# Binder variants against a Micrococcales thioredoxin family protein

The target is a thioredoxin family protein from Micrococcales.

Target sequence: MGENEAMAHLNLTEADIDSTAQENPLVVLYFWAPWCAPCKQFGPIFEEVAGRHSDVVFAKVNADDNPGAIERFGVKSIPTIVILKGGDPVYNEAGVMNDLSFDTLVRMVGA

Starting binder: ESEEARESRTIQLIARQFDRGVERIRRASGGSGEFSEAELAEIERLQRLMLRLYREWKQSAAARERLEAFLEANQ

Predicted starting complex, target first:
Amino acid sequence: MGENEAMAHLNLTEADIDSTAQENPLVVLYFWAPWCAPCKQFGPIFEEVAGRHSDVVFAKVNADDNPGAIERFGVKSIPTIVILKGGDPVYNEAGVMNDLSFDTLVRMVGA
Amino acid sequence: ESEEARESRTIQLIARQFDRGVERIRRASGGSGEFSEAELAEIERLQRLMLRLYREWKQSAAARERLEAFLEANQ
Repeated sequence: MGENEAMAHLNLTEADIDSTAQENPLVVLYFWAPWCAPCKQFGPIFEEVAGRHSDVVFAKVNADDNPGAIERFGVKSIPTIVILKGGDPVYNEAGVMNDLSFDTLVRMVGA
Repeated sequence: ESEEARESRTIQLIARQFDRGVERIRRASGGSGEFSEAELAEIERLQRLMLRLYREWKQSAAARERLEAFLEANQ
């Protein structure tokens, strides 16, 4: 688990997703990989928005290391955001968002 | 359709409407700079509207059907 970082996000594996989602009302999963060029653009945005929402669990899931999660959530390209509310997927979209759009999405699902 | 799928689809559609609104404001400002304080206030008002629509969708069958019809017509 990546809870020791000073940053506002966790690093999760597929083994930890269910327990995290059961213990936390809102979990934002960011699927990424080191080879993903658009992830260079979105990574800083993910971190910035995570810092604004300390009551929400933000978690990076490395796609190369977690093929079961890729399959489970039907992730077909990266970056992808999957949002779990009460453990249920309520959002699942690939692509880069700007910080305003991503912040709004998080606020809306949290309402 | 399950309630979960209906909610997920609704969230996705509302998020698209918000993104369109922000993009409209960006184009009006010249498309390449930071938003002014007035433009950020307009974006915040749009954000509050989206949150209210989603909250009402969760709480009222009538609001749910109206919002879904509007969102589907404007995909």

All structures and outcomes here are computed predictions, and none is an experimental measurement.

## Binder helix 2: position 47

The short version for glutamine 47 to leucine: likely worse binding than the parent, which is the starting design. Neither binder is placed reliably on the target, so contacts cannot explain the cost of trading an amide for a hydrocarbon. The parent stays.

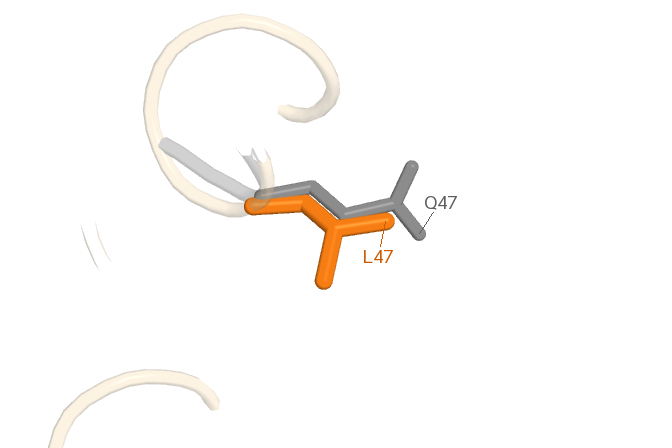
Glutamine 47 to leucine, with the old binder laid onto the new pose and no target residue near enough to draw; close-ups show old side chains gray, new ones orange and target residues blue. Only one of the repeated predictions is pictured each time, with dashes for its possible hydrogen bonds; the text counts only contacts that most of the models share.

When glutamine 47 to tyrosine is modeled, the complex is destabilized relative to the parent. The binding geometry remains uncertain with this larger, aromatic side chain, leaving the cause open. Gln47 stays.

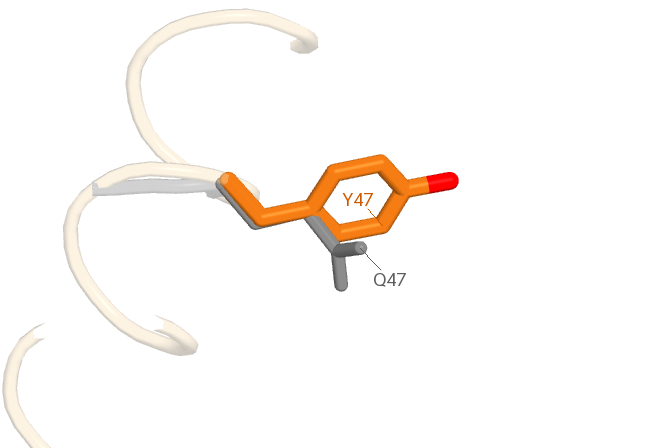
Glutamine 47 to tyrosine, with the old binder laid onto the new pose and no target residue within drawing range.

## Along binder helix 1

Flagging phenylalanine 18 to glutamine: probably looser than the parent. The edit gives up a hydrophobic ring, but neither design docks convincingly enough to show what that costs at the interface. Phe18 stays.

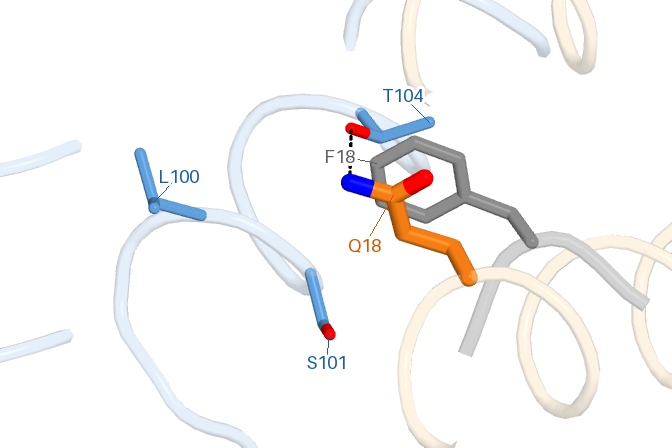
Phenylalanine 18 to glutamine, with target Leu100, Ser101 and Thr104.

With aspartate 19 to threonine, predicted affinity stays about level with the parent. The edit removes a negative charge, and the threonine finds no consistent partner on the target. It is not carried forward.

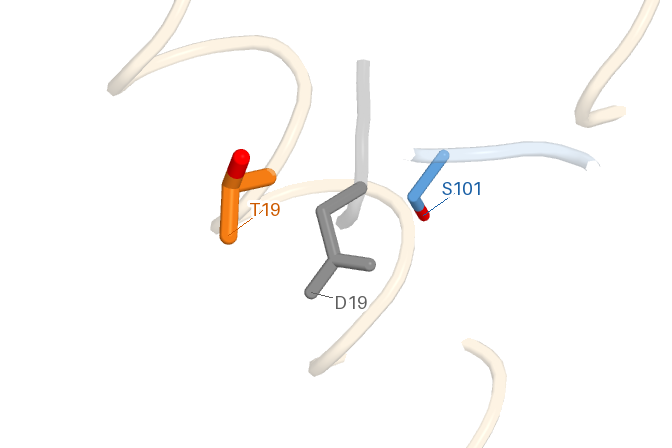
Aspartate 19 to threonine, with target Ser101.

Assessing glutamine 12 to arginine: the binder is predicted to outperform the parent by a wide margin. Where the parent has no dependable placement, Arg12 now rests against target Glu93 and forms a salt bridge with it. The long, positive side chain plausibly anchors helix 1 to this acidic spot on the target's strand. This variant becomes the parent.

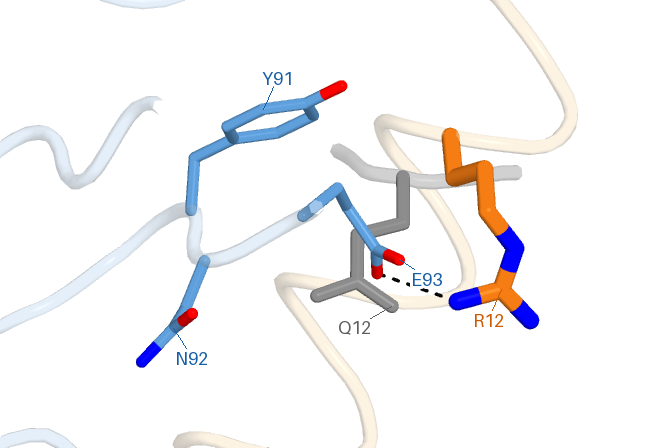
Glutamine 12 to arginine, with target Tyr91, Asn92 and Glu93.

The short version for glutamate 4 to leucine: much better predicted binding. Glu4 lies against target Pro89, whereas Leu4 covers target Asp88, Pro89 and Val90, and binder Ile11 also gains contact with Val90. Leucine probably suits the nonpolar proline and valine while removing a negative charge near Asp88. The edit is carried forward.

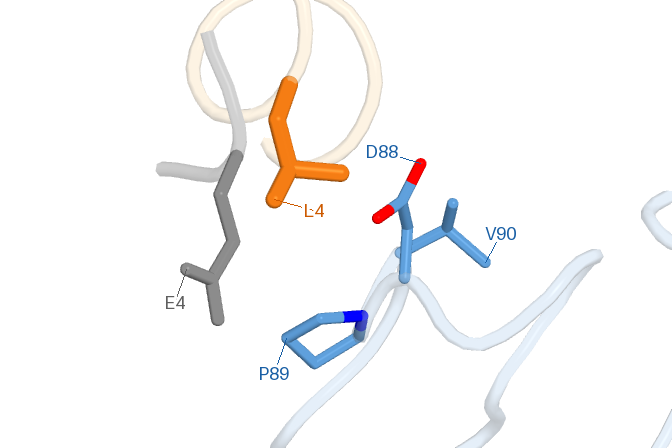
Glutamate 4 to leucine, with target Asp88, Pro89 and Val90.

## Binder contacts across the target's helix and strands

When phenylalanine 18 to arginine and tyrosine 54 to phenylalanine are modeled together, the complex is strongly destabilized. In the parent, Phe18 on helix 1 sits against target Leu100, Ser101 and Thr104, while Tyr54 on helix 2 meets target Met108. The variant no longer docks reliably. A charge may be unwelcome where the ring packs, but the lost tyrosine hydroxyl could also matter. Neither edit is kept.

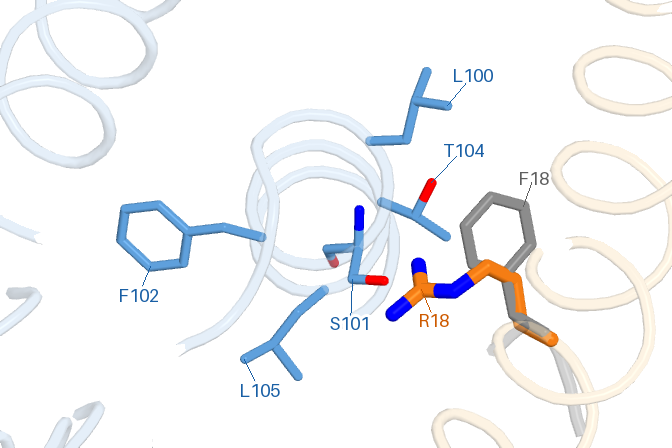
Phenylalanine 18 to arginine, with the variant laid onto the parent's pose beside target Leu100, Ser101, Phe102, Thr104 and Leu105.

Flagging serine 8 to methionine with isoleucine 11 to phenylalanine, both on helix 1: predicted to be far looser than the parent. Ser8 hydrogen-bonds to the backbone of target Val90, and Ile11 nestles among target Val90, Tyr91, Met108 and Val109. With both enlarged, the binder's placement becomes uncertain. Crowding is a reasonable guess, though neither edit is isolated. Both are dropped.

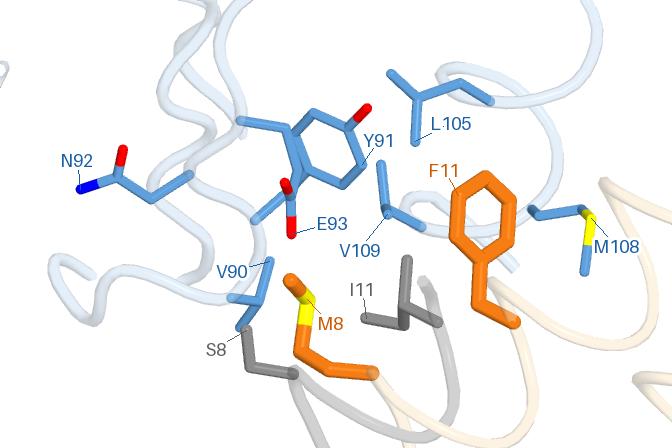
Serine 8 to methionine and isoleucine 11 to phenylalanine, with target Val90 through Glu93, Leu105, Met108 and Val109.

With leucine 4 to lysine, expected affinity sinks below the parent's. Lys4 forms a salt bridge with target Asp88 but gives up the leucine's contacts with Pro89 and Val90. Since leucine beats both glutamate and lysine here, nonpolar packing seems to matter more than either charge. Leu4 stays.

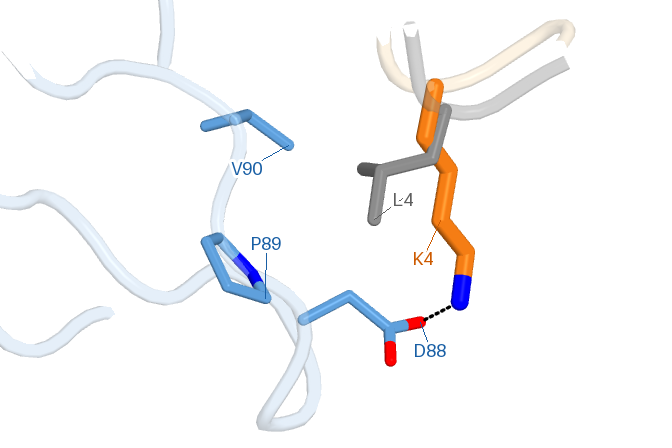
Leucine 4 to lysine, with target Asp88, Pro89 and Val90.

Assessing lysine 58 to aspartate, on helix 2: the binder is predicted to fall far short of the parent. Lys58 sits near the positive charge of target Lys85, so an acid might seem a better match. Yet Asp58 makes no lasting contact with the target, and the contacts do not explain so large a loss. Lys58 stays.

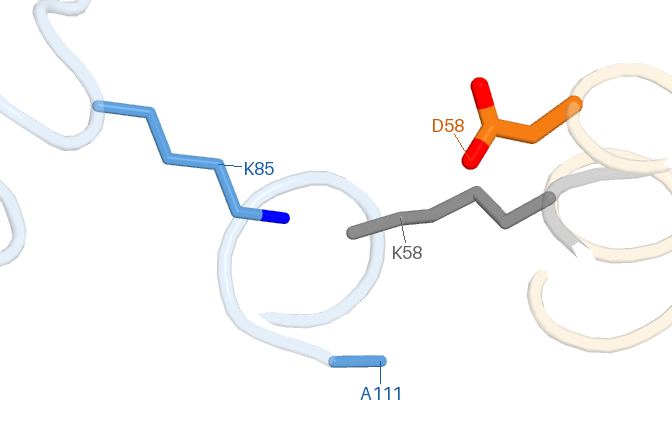
Lysine 58 to aspartate, with target Lys85 and Ala111.

The short version for phenylalanine 18 to methionine with glutamine 47 to arginine: much worse predicted binding. Met18 keeps target Ser101 and Thr104 but loses Leu100. Arg47 preserves the glutamine's packing and hydrogen bond with target Thr104 and adds a salt bridge to Asp103, while approaching the target's positive Arg107.

Elsewhere, binder Arg16 pairs with target Glu93, binder Asp19 gains target Asn98 and Ser101, and binder Leu4 slips off target Pro89. Lost nonpolar packing and charge repulsion may outweigh the new polar contacts, though the edits cannot be judged separately. The parent stays.

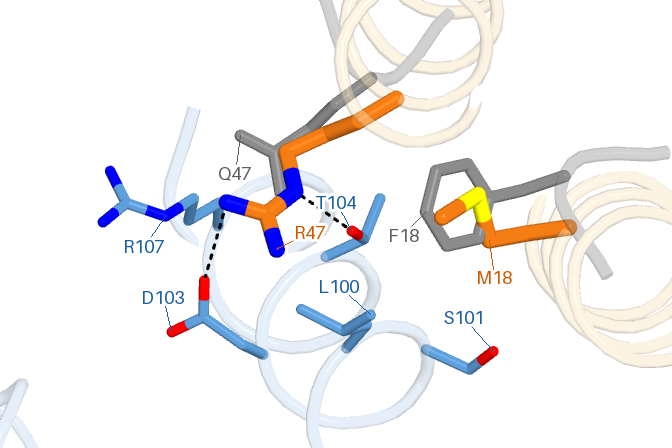
Phenylalanine 18 to methionine and glutamine 47 to arginine, with target Leu100, Ser101, Asp103, Thr104 and Arg107.

When isoleucine 11 to leucine is modeled, the complex is stabilized. Leu11 keeps target Tyr91, Met108 and Val109 and trades Val90 for Leu105. Binder Leu4 gains target Tyr91 and Asn92, and binder Ser8 also reaches Tyr91, although hydrogen bonds from Ser8 to the target's Val90 backbone and from binder Asp19 to target Ser101 disappear. Moving the side chain's branch outward probably improves its fit between the target's strand and helix. This variant becomes the parent.

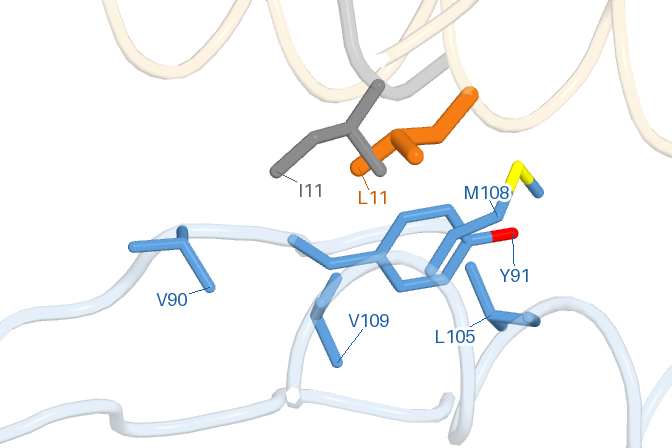
Isoleucine 11 to leucine, with target Val90, Tyr91, Leu105, Met108 and Val109.

## Around target Thr104 and Met108

Flagging glutamate 7 to histidine with leucine 51 to phenylalanine: expected to be much looser than the parent. On helix 1, Glu7 only grazes target Val90, while His7 packs against it and hydrogen-bonds to its backbone. On helix 2, Phe51 keeps the leucine's contacts with target Arg107 and Met108 and adds Ala111, but binder Met50 loses target Thr104. The ring may nudge helix 2 out of place, though the histidine could share the blame. Both edits are dropped.

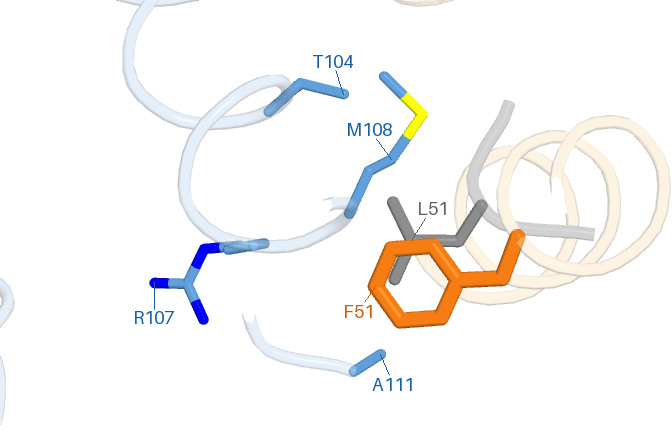
Leucine 51 to phenylalanine, with target Thr104, Arg107, Met108 and Ala111.

With glutamine 47 to leucine and leucine 51 to tyrosine, predicted affinity sinks far below the parent's. Leu47 cannot make the glutamine's hydrogen bonds to target Asp103 and Thr104, and hardly reaches the threonine. Tyr51 adds target Ala111, and binder Met50 again loses target Thr104.

Helix 1 contacts shift too: Arg12 gains target Gly95 and the Val96 backbone, and Ala15 gains target Ser101, while Ser8 loses target Glu93 and Phe18 loses target Ser101. The missing hydrogen bonds and the bulky ring may both contribute. The parent stays.

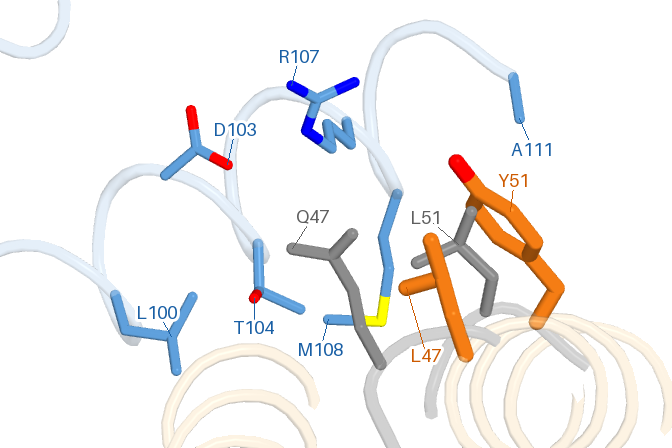
Glutamine 47 to leucine and leucine 51 to tyrosine, with target Leu100, Asp103, Thr104, Arg107, Met108 and Ala111.

Assessing alanine 15 to leucine with leucine 51 to isoleucine: the binder is predicted to outperform the parent. On helix 1, Ala15 merely brushes target Ser101 and Met108, whereas Leu15 packs against both, along with Thr104 and Leu105. Ile51 retains target Arg107 and Met108.

Binder Glu7 settles against target Val90, and binder Met50 gains target Met108. Binder Asp19 moves its hydrogen bond from target Asn98 to Ser101, and binder Val22 loses target Leu100. Leu15 plausibly fills space that alanine leaves empty, but the gain belongs to the pair. Both edits are carried forward.

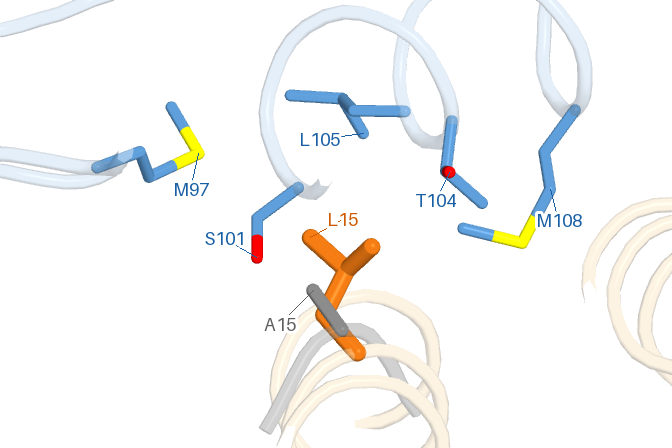
Alanine 15 to leucine, with target Met97, Ser101, Thr104, Leu105 and Met108.

## Polar positions on binder helix 1

The short version for serine 8 to isoleucine with aspartate 19 to histidine: worse predicted binding. Ile8 lies along target Tyr91, Asn92 and Glu93 but lacks the serine's hydrogen bond to the Asn92 backbone. His19 gives up the aspartate's hydrogen bond to target Ser101 and only skims Asn98. Binder Leu4 also loses target Tyr91 and Asn92, and binder Met50 loses target Thr104. The hydrogen bonds may help align helix 1, though either edit could be responsible. Neither is kept.

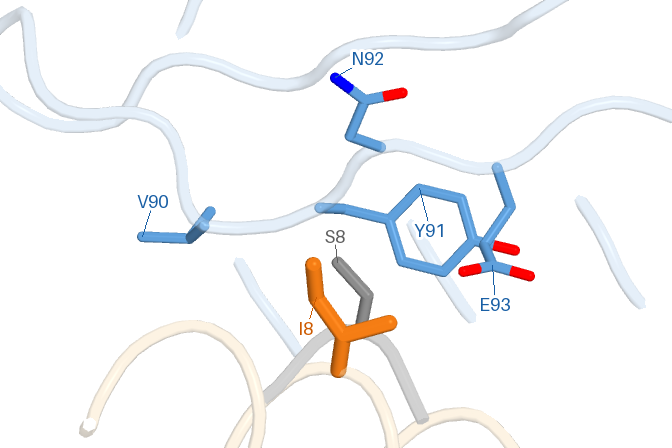
Serine 8 to isoleucine, with target Val90, Tyr91, Asn92 and Glu93.

## The whole interface

The best design carries Leu4, Leu11, Arg12, Leu15 and Ile51. It has a confidently modeled interface and is predicted to bind far better than the start.

Final binder: ESELARESRTLRLILRQFDRGVERIRRASGGSGEFSEAELAEIERLQRLMIRLYREWKQSAAARERLEAFLEANQ

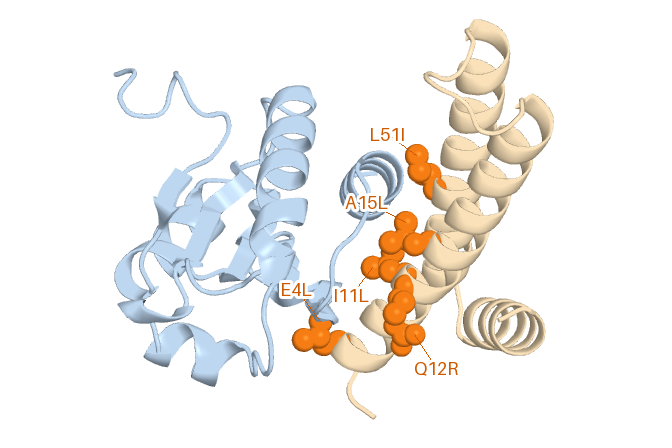
The final complex, with the target pale blue, the binder pale orange and side chains that differ from the start as orange spheres.

The predictions favor an aliphatic face on binder helix 1: Leu4 along the target strand from Pro89 to Asn92, Leu11 between target Tyr91 and the neighboring helix, and Leu15 against target Leu105 and Met108. On the same binder helix they favor a positive Arg12 opposite target Glu93 and an aromatic Phe18 over target Leu100. Small polar side chains at binder positions 8 and 19 supply hydrogen bonds, though their individual value is less certain.

On helix 2, the predictions favor a neutral, polar Gln47 bonding to target Asp103 and Thr104, with binder Met50, Ile51 and Tyr54 gathered around target Met108. They disfavor a charge at binder position 4, leucine or tyrosine at 47, glutamine at 18 and aspartate at 58. On the evidence of paired edits only, they also disfavor larger side chains at 8, aromatic rings at 11 or 51, and arginine or methionine at 18.